Mutating a nanobody against a Pseudomonas DUF3304 domain-containing protein

Target, the DUF3304 domain-containing protein from Pseudomonas: MYLVITHWDIALPTVNVHYSKAGRDEFRYIWNVQDRIYKGGMLPGGGAMDNGVLFPDDEFFMEFSWWSNKGGRNHCISITPKWPNTDIYLDADGNIDMRKESGTDADRLKECQWDLAKP

Starting nanobody, numbered sequentially along its chain: QVQLVESGGGSVQAGGSLRLSCAASGSISRFGTMAWFRQAPGKGREGVAVISDGTYYADAVKGRFTISQDNAKNTLYLQMNSLKPEDTAMYYCAANLNESPSRVAFYKEFYGYWGQGTQVTVSS

The two are predicted to dock like this:
Amino acid sequence: MYLVITHWDIALPTVNVHYSKAGRDEFRYIWNVQDRIYKGGMLPGGGAMDNGVLFPDDEFFMEFSWWSNKGGRNHCISITPKWPNTDIYLDADGNIDMRKESGTDADRLKECQWDLAKP
Amino acid sequence: QVQLVESGGGSVQAGGSLRLSCAASGSISRFGTMAWFRQAPGKGREGVAVISDGTYYADAVKGRFTISQDNAKNTLYLQMNSLKPEDTAMYYCAANLNESPSRVAFYKEFYGYWGQGTQVTVSS
């Protein structure tokens, strides 16, 4: 039984955030994947990784937010992972590199909803 | 190094009001985001109100609670009106240097500066 599962082992899709080597600051981050919160930090040339699910339904959500230790404005994106992986490249300032040649899967990204900030 | 200290907690009957204060040992104007969180016994710490580029509230307190700050006094406030027994909790002040335009500001993981808390008890 376990050998059959291993033979058909379809790795969970990965979501990879790549932070430029040219960066100057550490960015702290939060993943929120289906209301499970994970935190960490990214140094220049590093990044962050988490997993999607094999069979996402319409209620699946995954958000990634990051901010500098030196102040400013936090960043936040909502991600629709694709199999086998979704890649997001941040430039030296922590902005998403949206150019097609960057490798960023821009069609999988949206701005986070601010559902508590209604006028 | 900034320290945050809450005060103004206490016991009140349902329908009553309280005003919480959070005094900072340094300038609060350096924070891009400040917030109040609360934690009831046996539950997780949850966001209540956030002040950043505007003011934002959890649905459970909207219309009853008001967050504000006074930069001259280096103090964050939470005015709590029409209190209910379910508002009973330890209330915490929190801060981050960054502004937050998203619901991330309601996640405790966003905050690096915390007070020790002040107890609010609302009886029937």

Every structure and every effect on binding here is a computational prediction, not a measurement.

1. Problem: In the binder's CDR3, N98 touches target W67 and G71 and hydrogen-bonds to the S68 and G72 backbone. Binder R103 salt-bridges target E63 and touches W114. Would you expect N to Y at position 98 with R to Y at position 103 to loosen the hold? Solution: Yes, the predicted hold loosens greatly. No reliable pose emerges. Lost polar contacts or added bulk could be responsible, at either position.

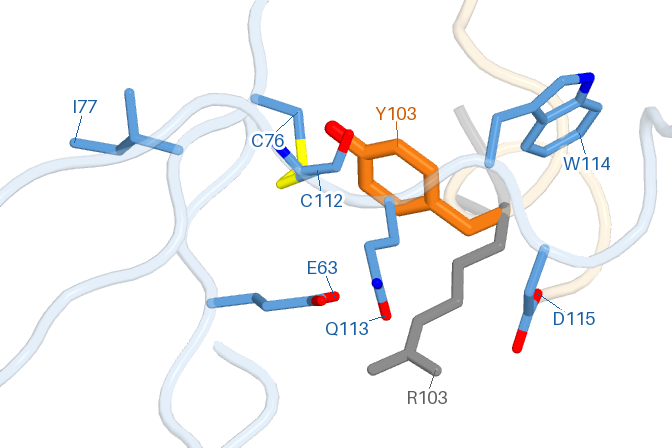
R to Y at position 103, overlaid on the parent pose near target E63 and W114, with the old side chain gray, the new orange and the target blue. Here and below, any dashes link polar atoms that lie close in one sampled model; only those that persist from model to model count as bonds in the text.

2. Problem: CDR3 residue P101 rests against target N74. Is the variant with P to I at position 101 going to bind worse? Solution: No, it is predicted to bind better and becomes the parent sequence. Isoleucine touches target R73, N74, H75 and C76, and its backbone hydrogen-bonds to N74 and W114. Removing proline frees a backbone NH and relaxes the chain, which probably helps the loop fit.

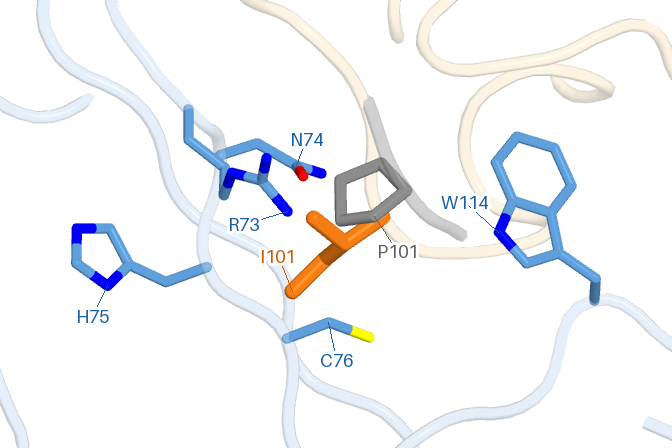
P to I at position 101, beside target R73 to C76 and W114.

3. Problem: G54 in CDR2 has no stable target contact, and N96 in CDR3 grazes target W67. What do G to K at position 54 and N to Q at position 96 do to binding? Solution: They enhance predicted binding, and both are kept. Neither gains a contact, so the benefit may be indirect. Binder L97 and N98 gain contacts with target G71, while binder I101 leaves target H75 and C76.

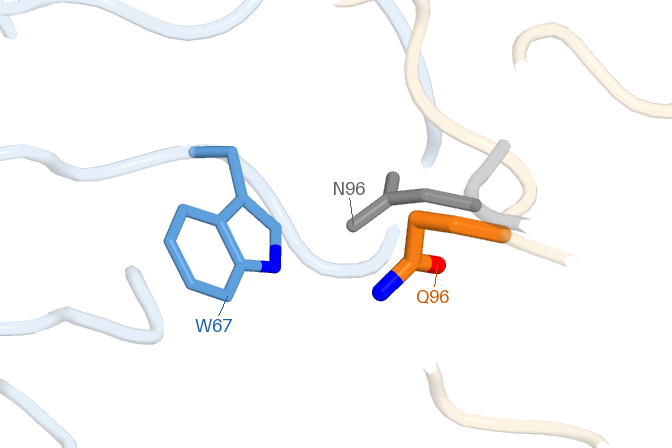
N to Q at position 96, beside target W67.

4. Problem: In CDR3, E99 pairs backbones with target G72 and N74 and salt-bridges R73. Binder Y107 touches target I37 and hydrogen-bonds to N32. Is a variant with E to I at position 99 and Y to G at position 107 predicted to be the better binder? Solution: No, it is predicted to be far worse, with no dependable pose. Removing both a charge partner and an aromatic ring plausibly costs two anchors.

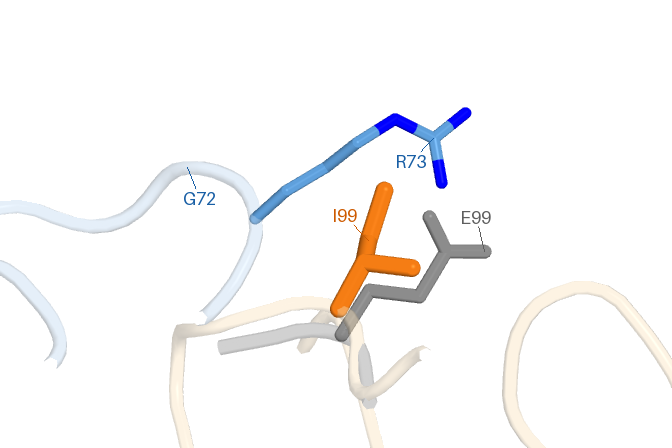
E to I at position 99, beside target G72 and R73.

5. Problem: D59 in CDR2 brushes target A117, and S100 in CDR3 hydrogen-bonds to target N74. If the binder carried D to N at position 59 and S to L at position 100, would binding strengthen? Solution: No, predicted binding weakens sharply. Neither new residue holds a contact, and binder L97 and E99 lose some packing. Leucine lacks serine's hydroxyl, a likely cost, though the mutations are not tested separately.

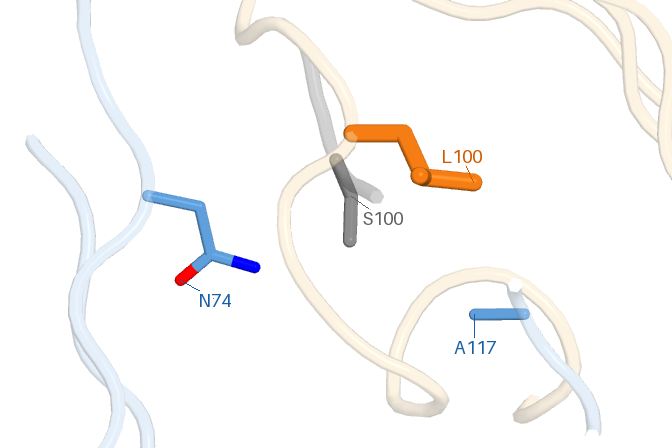
S to L at position 100, with target N74 and A117.

6. Problem: Y57 in CDR2 grazes target L116, and V104 in CDR3 sits on target strand residues I30 and S65. Would you expect Y to H at position 57 with V to I at position 104 to loosen the hold? Solution: No, the modelled hold tightens, and both mutations join the parent sequence. Binder H57 makes no lasting contact, but I104 also reaches target W67 and N74, and binder R103 settles on target W114. Isoleucine's extra carbon may fill spare room, although H57 could contribute.

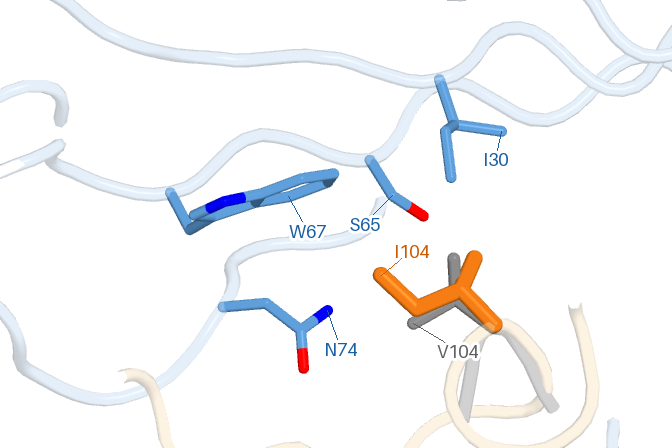
V to I at position 104, among target I30, S65, W67 and N74.

7. Problem: In CDR3, S102 hydrogen-bonds to target N74, and binder F110 lies on target W67. Is the variant with S to D at position 102 and F to Y at position 110 going to bind worse? Solution: Yes, far worse in the prediction. Aspartate touches target C76 and W114, while tyrosine keeps W67 and bonds to N74. Binder S100 and position 102 lose their bonds to target N74, and binder E99 loses its salt bridge, suggesting a disrupted polar network.

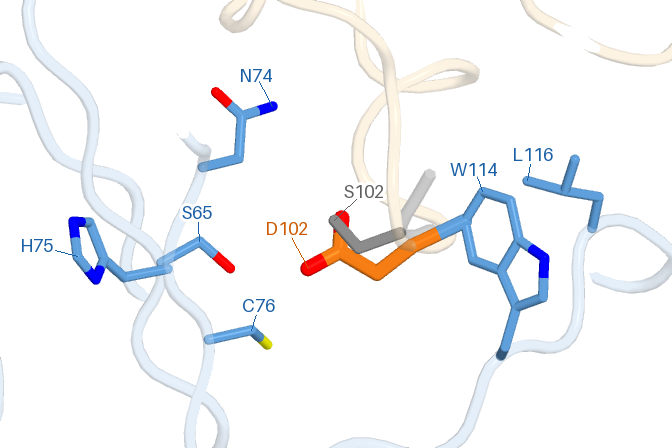
S to D at position 102, near target N74, C76 and W114.

8. Problem: Y56 in CDR2 touches target L116. Binder Y107 lies across target I30, N32 and I37, hydrogen-bonding to N32. What does Y to F at both positions 56 and 107 do to binding? Solution: Predicted binding is about unchanged, and the parent sequence stays. F56 touches target L116 and A117, binder F107 keeps target N32 and I37, and binder D53 gains a salt bridge to target R73. Both hydroxyls seem dispensable when the rings remain.

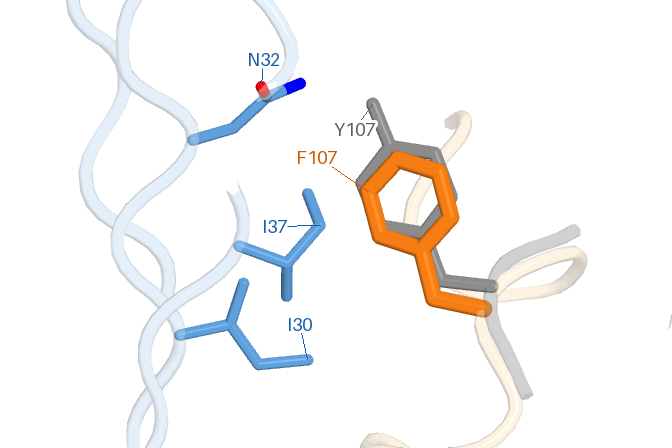
Y to F at position 107, beside target I30, N32 and I37.

9. Problem: D53 in CDR2 skims target R73, and binder F110 rests on target W67. Is a variant with D to N at position 53 and F to S at position 110 the better binder? Solution: No, it is predicted to be much worse. N53 has no stable contact, S110 only brushes target I30, and binder I104 loses target W67 and N74. The missing ring may have supported this hydrophobic cluster.

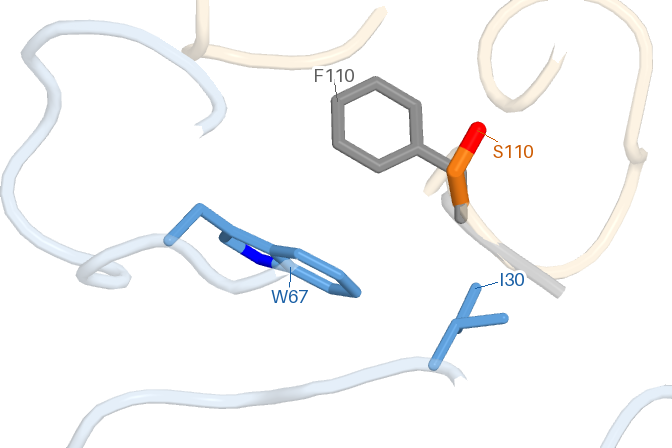
F to S at position 110, with target I30 and W67.

10. Problem: In CDR3, F106 touches target L116, and binder E109 lies along target I30, I37 and K39. With F to T at position 106 and E to Y at position 109, would binding strengthen? Solution: No, computed binding weakens greatly. Tyrosine keeps the same three neighbors, but threonine hardly reaches target L116. Reduced hydrophobic cover, or losing a negative charge near target K39, could explain it.

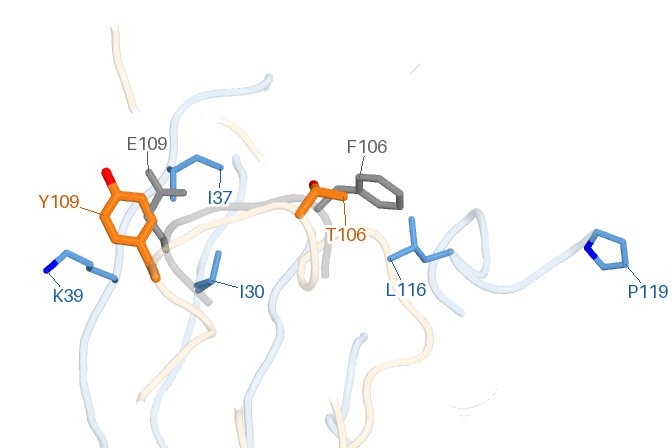
E to Y at position 109 and F to T at position 106, with target I30, I37, K39 and L116.

11. Problem: Binder Q96 grazes target W67, and binder Y107 covers target I30, N32 and I37. Would you expect Q to N at position 96 with Y to R at position 107 to loosen the hold? Solution: Yes, the predicted hold loosens drastically. The binder shifts, and arginine retains only target I37. Earlier parents tolerate N96, so exchanging a ring for a charge on this largely nonpolar patch is the likelier cause.

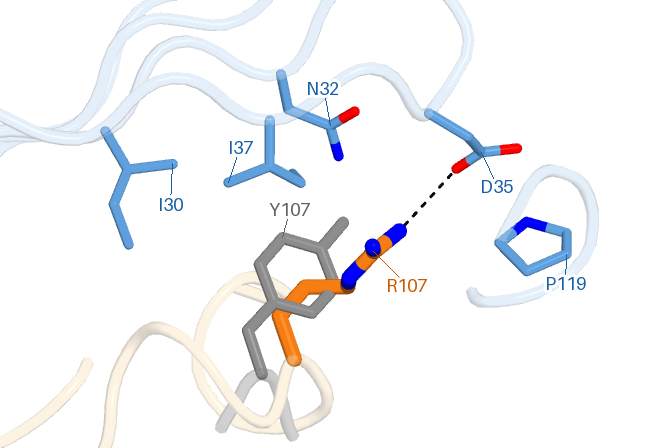
Y to R at position 107, near target I30, N32 and I37.

12. Problem: Binder I104 nestles among target I30, S65, W67 and N74. Is the variant with I to S at position 104 going to bind worse? Solution: Yes, it is predicted to bind worse. Serine hydrogen-bonds to target N74 but gives up the packing. Together with round 6, this suggests that the site rewards nonpolar volume over an extra polar bond.

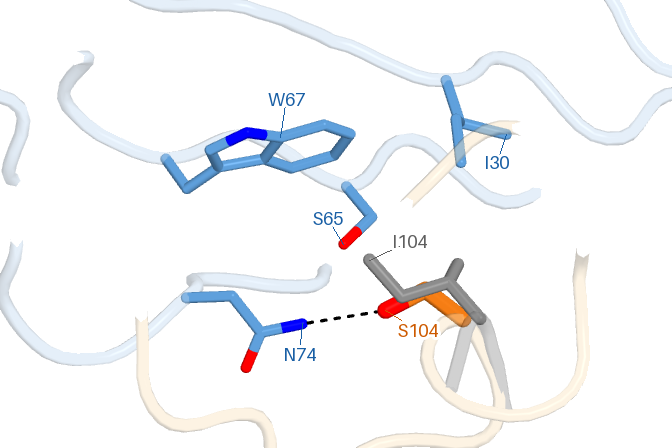
I to S at position 104, among target I30, S65, W67 and N74.

13. Problem: Binder N98 touches target W67 and hydrogen-bonds to the backbone of S68, G71 and G72. What does N to F at position 98 do to binding? Solution: It severely impairs predicted binding, leaving no trustworthy pose. Phenylalanine's side chain cannot make those bonds and probably crowds the target loop, which also fits the tyrosine result in round 1.

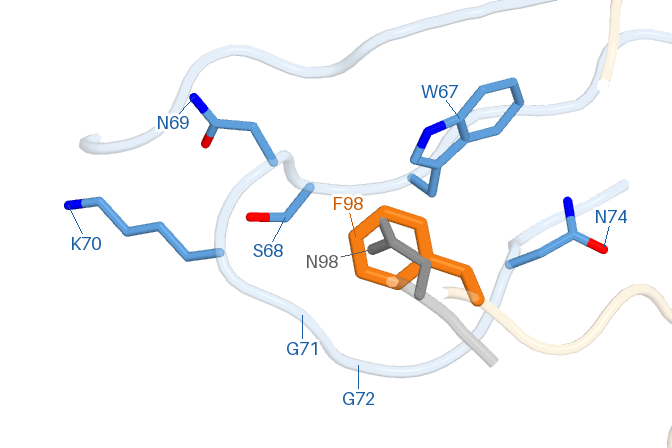
N to F at position 98, beside target W67 to G72.

14. Problem: Binder R103 leans on target W114, and binder E109 on target I30, I37 and K39. Is a variant with R to V at position 103 and E to L at position 109 the better binder? Solution: No, it is predicted to be far worse. The binder moves, and neither new residue keeps a contact. These sites may need the reach or charge of the original side chains.

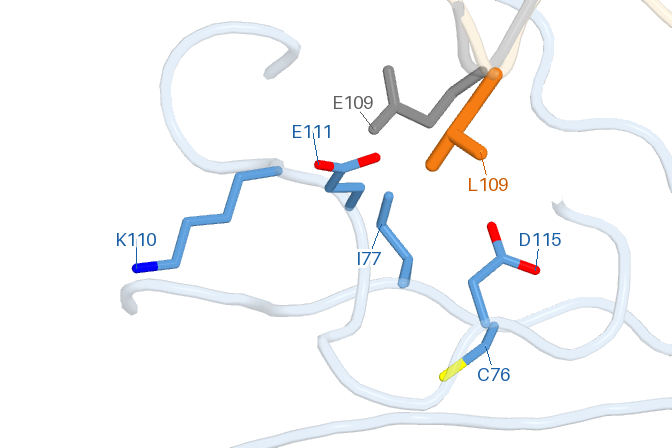
E to L at position 109, with the parent overlaid on the new pose, near target C76, I77, K110, E111 and D115.

15. Problem: Binder S100 hydrogen-bonds to target N74, and binder I101 touches target R73. With S to V at position 100 and I to T at position 101, would binding strengthen? Solution: No, it is expected to weaken. Valine only skims target N74, while threonine bonds to it but leaves R73. The new bonds apparently fail to repay the lost serine bond and isoleucine packing.

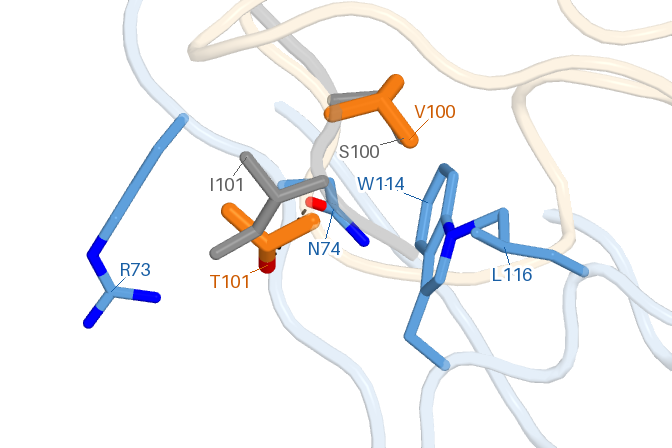
I to T at position 101 and S to V at position 100, near target R73 and N74.

16. Problem: Binder I101 rests on target R73, and binder F110 on target W67. Would you expect I to L at position 101 with F to L at position 110 to loosen the hold? Solution: Yes, the modelled hold loosens greatly. Both leucines keep those partners, but the binder repositions and its S102 loses the bond to target N74. Side-chain shape may matter here beyond hydrophobicity.

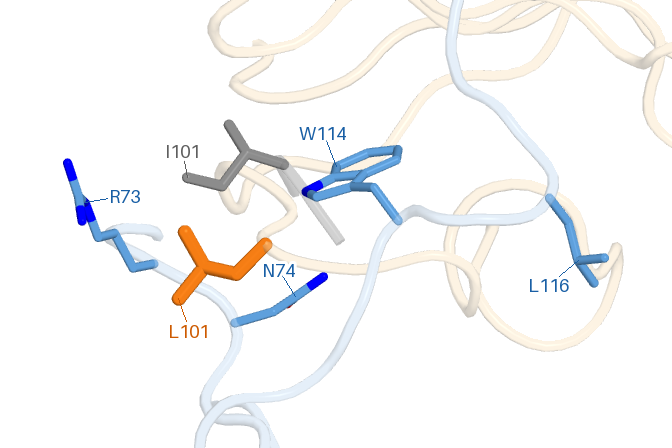
I to L at position 101, near target R73, N74 and W114.

17. Problem: Binder Y56 touches target L116, and binder N98 bonds to the target backbone at S68, G71 and G72. Is the variant with Y to N at position 56 and N to H at position 98 going to bind worse? Solution: Yes, far worse by prediction. In an altered pose, N56 only grazes target W114. Histidine keeps the bonds to target S68 and G72, but binder E99 loses its backbone pairing with G72. A ring at 98 again seems ill suited, though losing Y56 may also hurt.

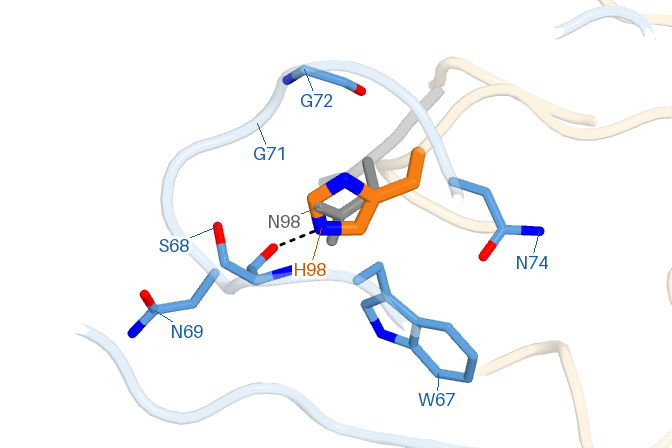
N to H at position 98, beside target W67, S68, G71 and G72.

18. Problem: Binder F106 sits on target L116, and binder F110 on target W67. With F to M at position 106 and F to L at position 110, would binding strengthen? Solution: No, predicted binding falls steeply. Methionine finds no stable partner, leucine touches target W67 and N74, and the displaced binder loses its E99 salt bridge. As in round 16, removing an aromatic ring may unsettle CDR3.

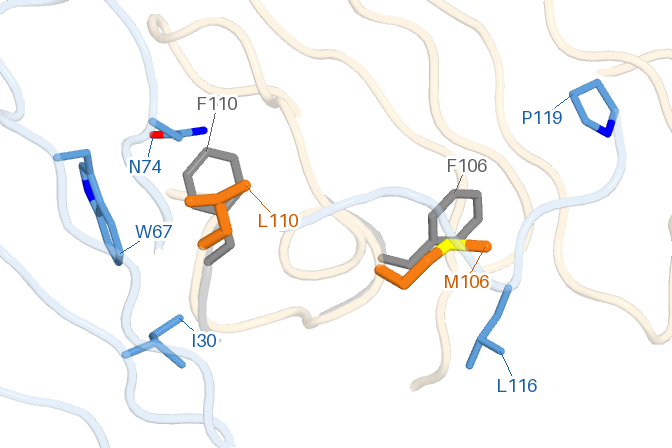
F to L at position 110 and F to M at position 106, with target W67, N74 and L116.

The best design overall is the parent sequence from round 6: QVQLVESGGGSVQAGGSLRLSCAASGSISRFGTMAWFRQAPGKGREGVAVISDKTYHADAVKGRFTISQDNAKNTLYLQMNSLKPEDTAMYYCAAQLNESISRIAFYKEFYGYWGQGTQVTVSS

It carries G to K at position 54, Y to H at position 57, N to Q at position 96, P to I at position 101 and V to I at position 104. Its interface is confidently modelled, and it is predicted to bind far better than the start.

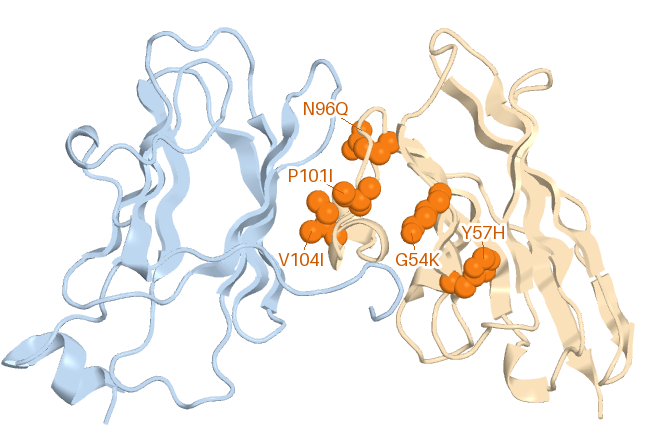
The final complex, with the target pale blue, the binder pale orange and the mutated side chains as orange spheres.

The predictions favor a binder that works mainly through CDR3. Against the target stretch from S68 to N74, they favor asparagine at 98 for backbone hydrogen bonds, glutamate at 99 and isoleucine at 101 against target R73, and serines at 100 and 102 bonding to target N74. Over the target strands, they favor isoleucine at 104, tyrosine or phenylalanine at 107, glutamate at 109 and phenylalanine at 110. Binder R103, F106 and a ring at 56 cover target W114 and L116.

The evidence is cleanest at 98, 101 and 104, since the other preferences come from paired mutations. The predictions disfavor rings at 98, proline at 101 and serine at 104. Less certainly, they also disfavor replacing the serines at 100 and 102, removing the charges at 99, 103 and 109, or giving up the rings at 106, 107 and 110.